# Fitting a helical minibinder to a VOC domain protein

The surface we want to cover is a stretch of beta sheet rich in aromatic and aliphatic side chains, bordered by a short helix and by loops carrying charged residues. It belongs to our target, a VOC domain-containing protein from Jiangella.

Here is the target: MSRKIFVNVCSQDLRRSIDFYAALGFTLVEEFTNEQAACLVLTDSIYVMAVTEGFFGETVTNGISTTGTQVVLALELDSREEVDEVADRALAAGGEKAKDPMDEGFMYGRSVLDPDGHHWELMWMSTDAT

And here is the starting binder, 67 residues long: GLTEEEREERRRRRRQIALAILLIMNLAHAFYLEAKKEGGEDAEEKMELAKKIFNAMIALYEELKKQ

Computed backbone of the complex, before any changes:
């Protein structure tokens, strides 16, 4: 039985978060979406919940960080082309470029911020030993 | 009025409740999707239970906000 991860992210605007995470490939679960949270799923094991700032702040001890980056989330994709496709989609959906692309030939990655500044890496690594 | 110790205890309990609500919302969401994927005789009953749990947690959070 495989484990699940639930990534709960603080959102200042649930609609913007929904649009961004849909662009990354998550599917919105309408039955579990309301004024306080939007629930999205990528696979049987990978979930994102965008949670309002008020609700999110109630769950944490030290408040919501507004400075710096404490988490980088990485999503493995199937090709260089898909990395560009998803990254471009994310930028068009309210995301923001975080860093210049990494291109090492055997590995390619693009960095985006979600609308609330959460850092995502979109990456591909070649399986060819050439 | 409340002592500082009593105020801190109230903040701790409130935070604990809010975190529990969030965690249960995550689990209800996953349970719903698992029941939908699995199917079977009781799939609709399980899916409905998941929705009721999720909505109850939202209602509990709304009540917590009024404090």
């Amino acid at each position: 039985m495989s484990r699940k991860i639930f990534v709960n992210v603080c959102s200042q605007d649930l609609r913007r978060s929904i649009d961004f995470y849909a662009a990354l490939g998550f599917t919105l679960v309408e039955e579990f979406t309301n004024e306080q949270a939007a629930c999205l799923v990528l696979t049987d094991s990978i979930y994102v919940m965008a949670v309002t700032e008020g609700f999110f702040g109630e769950t944490v001890t030290n408040g919501i960080s507004t400075t710096g980056t404490q988490v980088v989330l990485a999503l493995e994709l199937d090709s260089r082309e898909e990395v560009d496709e998803v990254a471009d989609r994310a930028l068009a959906a309210g995301g923001e470029k975080a860093k210049d692309p990494m291109d090492e030939g055997f590995m390619y990655g693009r960095s985006v911020l979600d609308p609330d500044g959460h850092h995502w890496e979109l990456m591909w690594m070649s399986t060819d030993a050439t | 009025g409340l002592t500082e110790e009593e105020r801190e205890e109230r903040r701790r309990r409130r935070r604990q409740i809010a975190l529990a609500i969030l965690l249960i919302m995550n689990l209800a969401h996953a349970f719903y999707l698992e029941a939908k994927k699995e199917g079977g005789e009781d799939a609709e009953e399980k899916m409905e239970l998941a929705k009721k749990i999720f909505n109850a947690m939202i209602a509990l959070y709304e009540e917590l906000k009024k404090q």

The binder's first helix lies across target F6, Y47 and M49 in the sheet and reaches F55, E58 and T59 in the target's helix. Its second helix runs beside target loop residues E31, F32, N34 and Q36.

Every structure and every effect on binding here is computed, with nothing measured in a laboratory. We build each candidate from the best design so far, the template, and compare it with that design.

## I21L

In the I21L variant, predicted recognition of the target is essentially intact. Binder I21 rests against target F55, whereas leucine, its differently branched isomer, only grazes the ring. Close contact here seems dispensable. We keep the starting template.

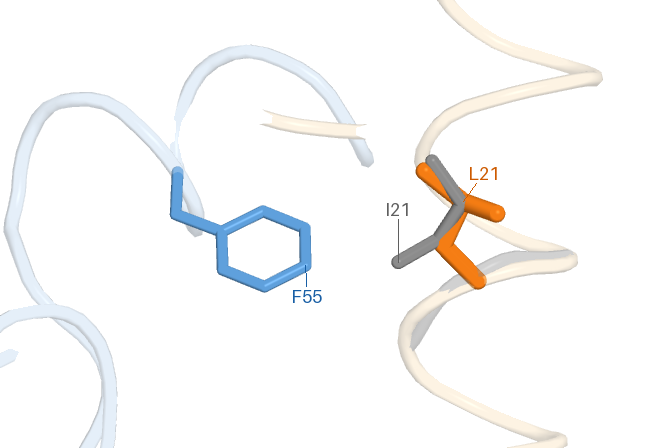
I21L beside target F55, with the old side chain gray, the new one orange and the target blue. These views use one predicted model apiece and draw its polar contacts as dashes; the description keeps to bonds found in a majority of the models.

## K51I

We look at K51I, and the predicted call is enhanced binding. On the binder's second helix, both lysine and isoleucine lie against target E31 and F32. The branched hydrocarbon plausibly suits the aromatic ring better than a flexible, charged chain does. Binder Y61 also picks up contact with target E58. This candidate becomes the template.

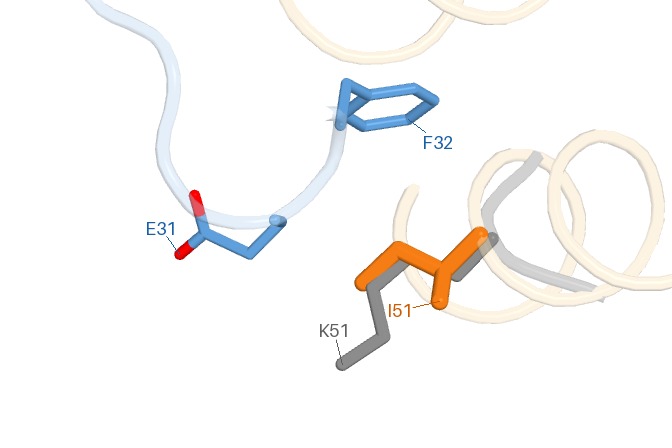
K51I with target E31 and F32.

## R14K

Our predicted annotation for R14K is roughly affinity-neutral. Arginine forms a salt bridge with target E58, while lysine touches that residue without the bridge. This ion pair may be worth little, as is common where water competes for the charges. The template keeps arginine.

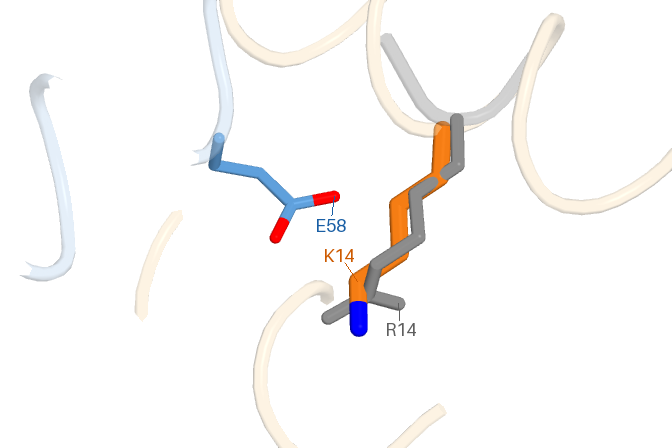
R14K next to target E58.

## R15L, Y32F and F54Y

In the variant with R15L, Y32F and F54Y, predicted recognition is far poorer. Binder L15 extends its contact from target T61 to T59 and V60, while binder position 32 loses its hydroxyl and its hydrogen bond to target E31. Binder Y54 gains hydrogen bonds to target N34 and the backbone of target F32. These may not repay the cost of taking a hydroxyl out of water, but we cannot separate the mutations. None is kept.

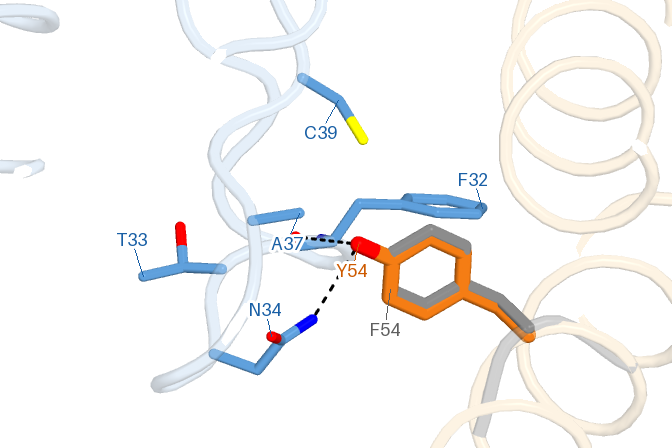
F54Y among target F32, N34 and C39.

## R14N, M25I and K65T

For R14N, M25I and K65T together, the predicted call is reduced binding. Binder N14 loses the bridge to target E58, and position 65 stays at the fringe. Isoleucine at 25 still meets target M49 and F55, but binder L19 and L22 lose contact with target T59 and V51, respectively. Perhaps the first helix sits less snugly. The template stands.

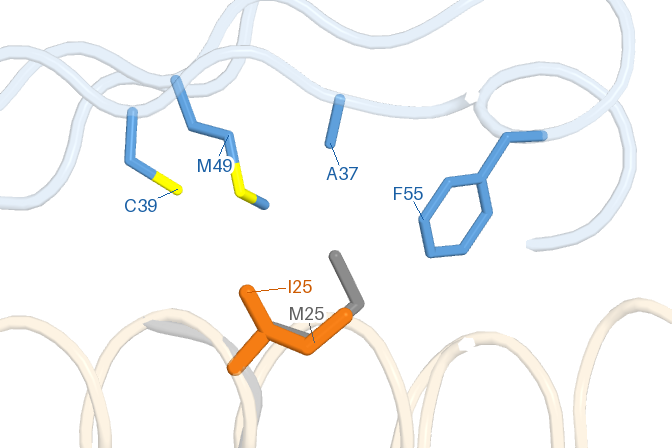
M25I near target M49 and F55.

## R14K, H29I and L33F

The predicted annotation for R14K, H29I and L33F is affinity-enhancing. Over the sheet, replacing histidine with isoleucine trades target V29 and L40 for F6 and M49, while retaining F32, C39 and Y47. One turn along, binder F33 keeps target V29 and V41 and adds Y47.

Nonpolar side chains seem to suit this greasy patch. R14K again gives up the bridge to target E58 and is about neutral alone, so the gain probably comes from one or both of the other mutations. All three enter the template.

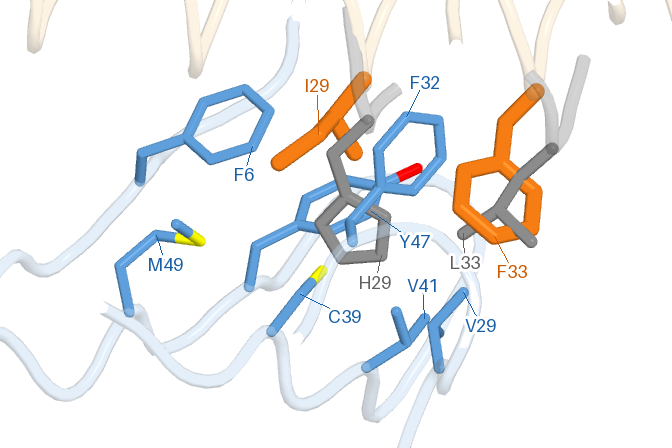
H29I and L33F with target F6, V29, F32, C39, V41, Y47 and M49.

## I58F

In the I58F variant, modelled recognition is about the same. The larger side chain keeps target N34 and reaches Q36, but these polar loop residues probably offer a phenyl ring little reward. We stay with isoleucine.

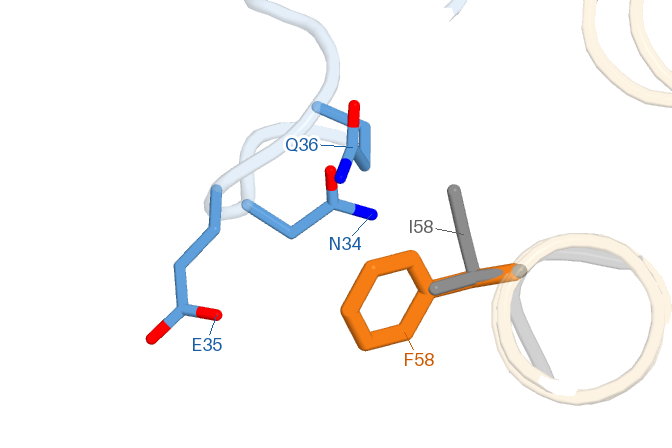
I58F beside target N34, E35 and Q36.

## E34K

We turn to E34K, where the predicted call is little effect on binding. Glutamate touches target M1 and forms a salt bridge with target K4; lysine finds no lasting partner. Even charge reversal is tolerated, suggesting that this pair contributes little. The template is unchanged.

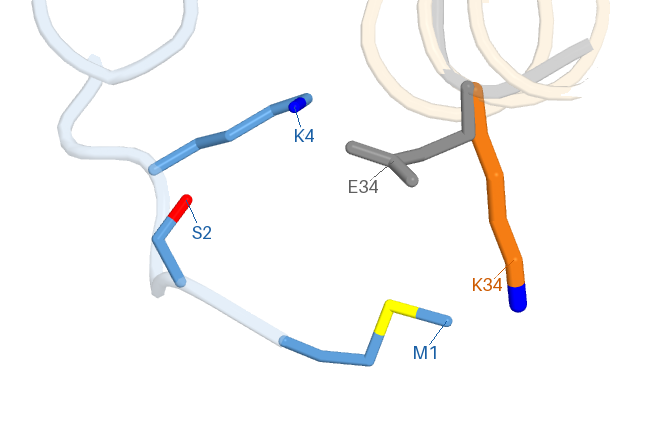
E34K near target M1, S2 and K4.

## I21K, F33Y and Y61A

For I21K, F33Y and Y61A, the predicted annotation is strongly affinity-reducing. Binder K21 lets go of target F55. Binder A61 still touches F55, but loses tyrosine's hydrogen bond to its backbone and the contact with target Q36. Meanwhile, binder Y33 loses target V29. Loosening both helices around target F55 is a plausible cause, though no mutation is isolated. We discard the set.

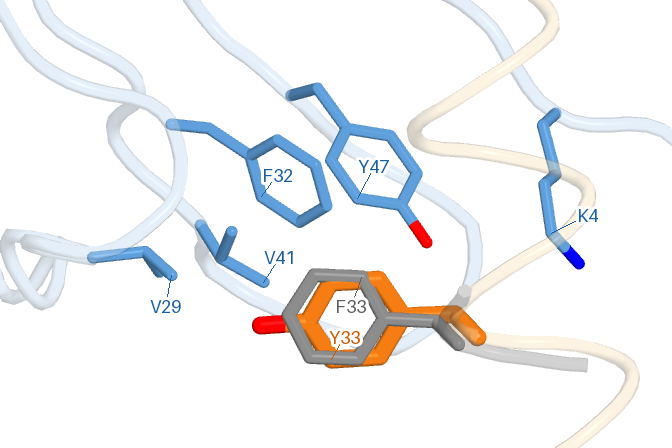
F33Y with target V29, V41 and Y47.

## N26Y, I51W and F54Y

In the variant with N26Y, I51W and F54Y, computed recognition is much poorer. Binder Y26 keeps a hydrogen bond to target N8 and adds contact with M49. Binder W51 and Y54 hydrogen-bond to the backbones of target E31 and F32, respectively, but W51 loses contact with F32. Farther away, binder A18 and L19 leave target T59, and binder I21 leaves target F55. The added bulk may be levering the first helix away. We keep the template.

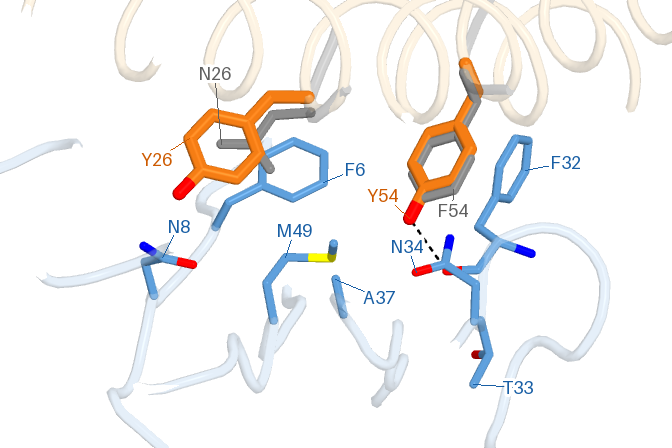
N26Y and F54Y among target F6, N8, F32 and M49.

## E34Q

Looking at E34Q, the predicted call is essentially unchanged binding. Glutamine keeps target M1 but loses K4 and the salt bridge. As with lysine here, the negative charge appears optional. Glutamate stays.

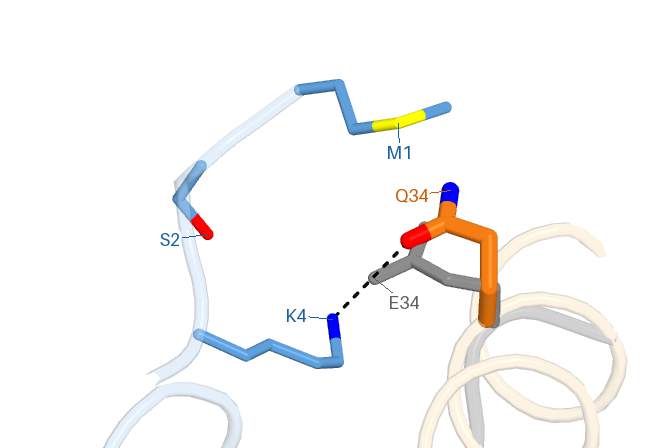
E34Q beside target M1, S2 and K4.

## L19M, F33N and E62R

The predicted annotation for L19M, F33N and E62R is affinity-reducing. Binder M19 keeps target T59, and binder R62 swaps a hydrogen bond with target Q36 for a salt bridge with E35. Binder N33 hydrogen-bonds to target Y47 but abandons V29 and V41. Uncovering those valines may cost more than the polar contacts return, although the other mutations could contribute. Nothing carries forward.

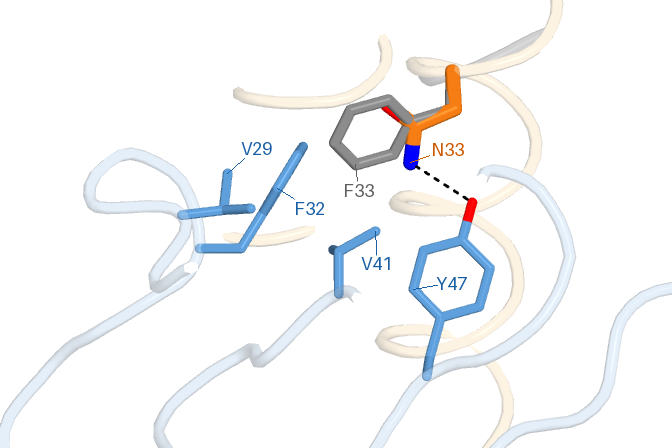
F33N near target V29, V41 and Y47.

## F54M

In the F54M variant, predicted recognition is poorer. Both side chains lean on target F32, so the contacts alone do not explain the drop. A rigid ring may fit that aromatic neighbour better than flexible methionine does. We retain phenylalanine.

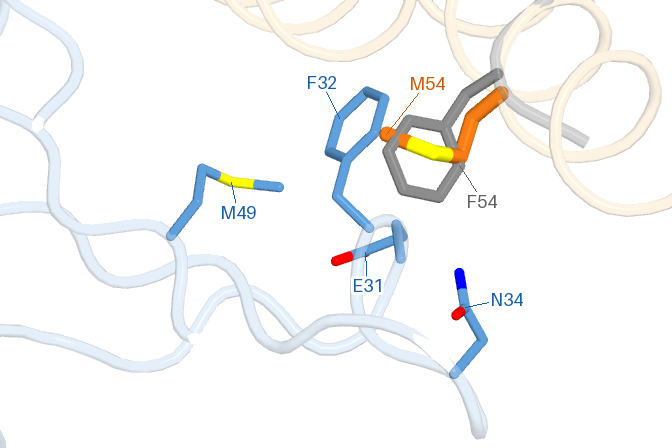
F54M with target E31, F32, N34 and M49.

## I29W

Now take I29W: the predicted call is sharply reduced binding. Tryptophan keeps all of isoleucine's partners and adds target V29, L40, V41 and V48. Touching more residues need not mean fitting better, and the large indole probably crowds the centre of the interface. Isoleucine stays.

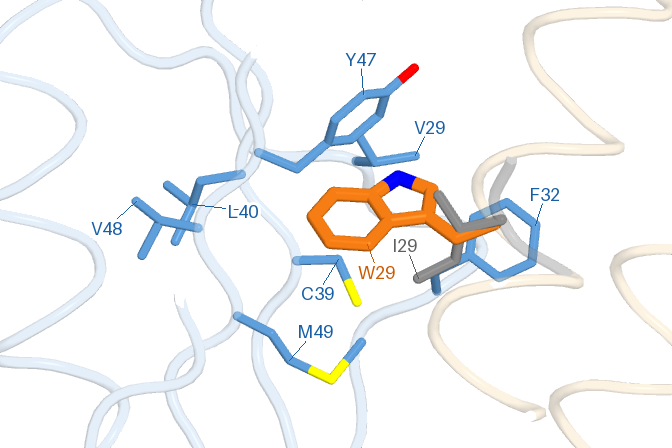
I29W among target V29, F32, C39, L40, Y47, V48 and M49.

## A18W, L22F and E62Q

For A18W, L22F and E62Q, the predicted annotation is strongly affinity-reducing. Binder position 18 still meets target E58 and T59, and position 22 still meets target N8, F55 and T59. Larger side chains with the same partners suggest crowding against the target's helix. Binder Q62 also loses the hydrogen bond to target Q36, so the blame may be shared. The template holds.

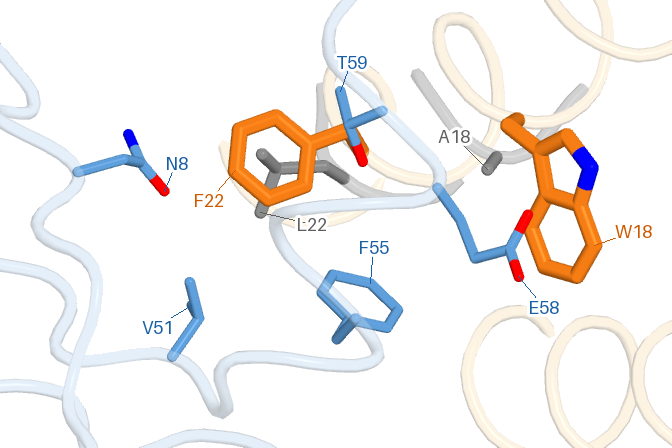
L22F and A18W with target N8, F55, E58 and T59.

## L22A, A30M and K37L

In the variant with L22A, A30M and K37L, modelled recognition is far poorer. Alanine at 22 loses target N8 and hardly reaches F55 and T59, perhaps leaving a hollow. Binder M30 keeps target K4 and F6, while binder L37 forfeits the salt bridge to target D44. The hydrogen bond from binder N26 to target N8 also disappears. Any of these changes could matter, and we adopt none.

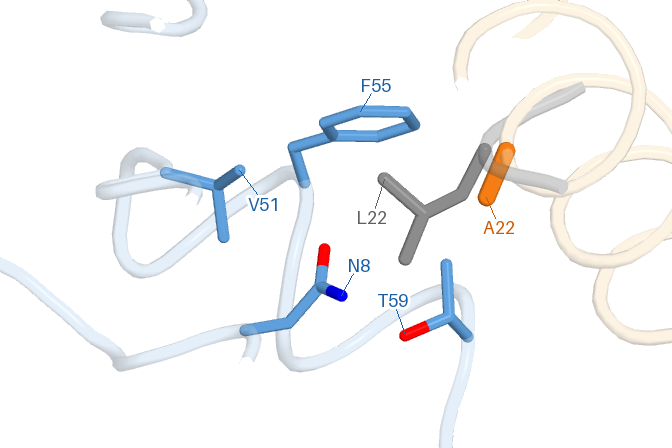
L22A beside target N8, V51, F55 and T59.

## R15L, F54N and Y61T

With R15L, F54N and Y61T, the predicted call is reduced binding. Binder L15 settles against target T61, and binder N54 still touches target F32. Threonine at binder position 61 stays against target F55, but hydrogen-bonds to Q36 instead of the F55 backbone. Replacing both rings with small polar groups probably thins the second helix's packing. We leave the template alone.

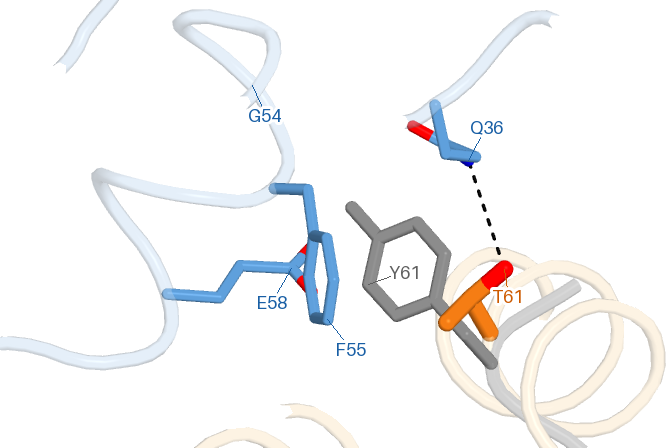
Y61T near target Q36 and F55.

## L22I

The predicted annotation for L22I is affinity-reducing. Isoleucine keeps target F55 and T59 but trades N8 for V51, and binder L19 slips off target T59. Since size and hydrophobicity hardly change, branching is the likely cause. Leucine stays.

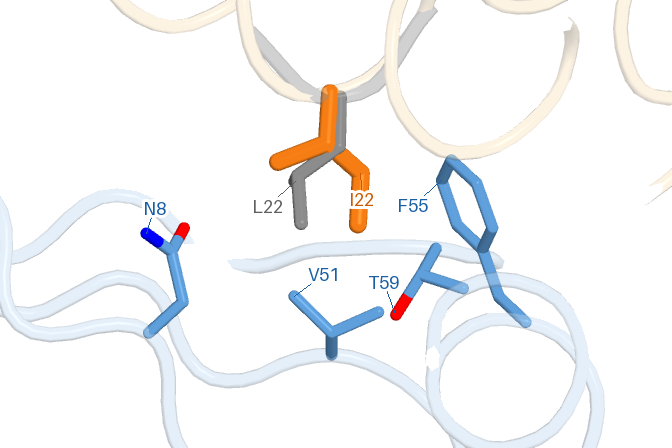
L22I with target N8, V51, F55 and T59.

## R14K, H29I, L33F and K51I together

The best design overall carries these four mutations. Its predicted binding is far better than the starting binder's, and its interface is modelled with confidence.

Here is its sequence: GLTEEEREERRRRKRQIALAILLIMNLAIAFYFEAKKEGGEDAEEKMELAIKIFNAMIALYEELKKQ

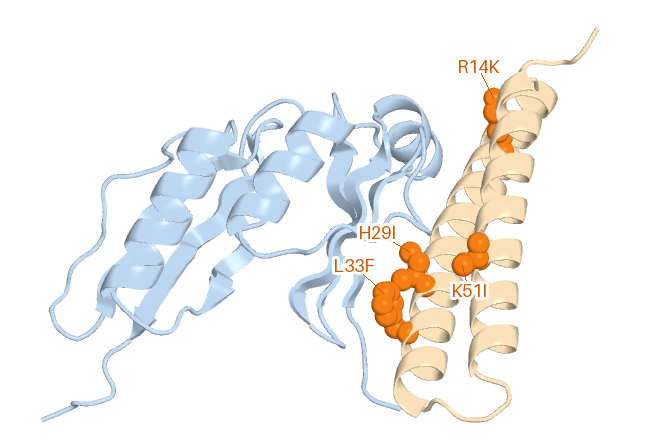
The final complex, with the target pale blue, the binder pale orange and the side chains that differ from the start as orange spheres.

So what does this target want? The predictions favor a well-fitted hydrophobic face. Over the sheet, that means the binder pair I29 and F33, a compact aliphatic side chain beside a nonpolar ring. Against target F32, it means isoleucine at binder position 51 and phenylalanine at 54. Beside target F55, it means leucine at binder position 22, where even isoleucine falls short. The predictions also support keeping binder Y61 and N26 with their hydrogen bonds, and a small residue at 18, though that evidence comes only from combined mutations.

There is more freedom at binder positions 14 and 34, where either salt bridge can go with little predicted cost, and at 21 and 58, which each tolerate another hydrophobic residue. The predictions steer us away from tryptophan at 29, from reshaping position 22, and from combinations that put polar groups at 33 or 54, even when those groups bring new hydrogen bonds.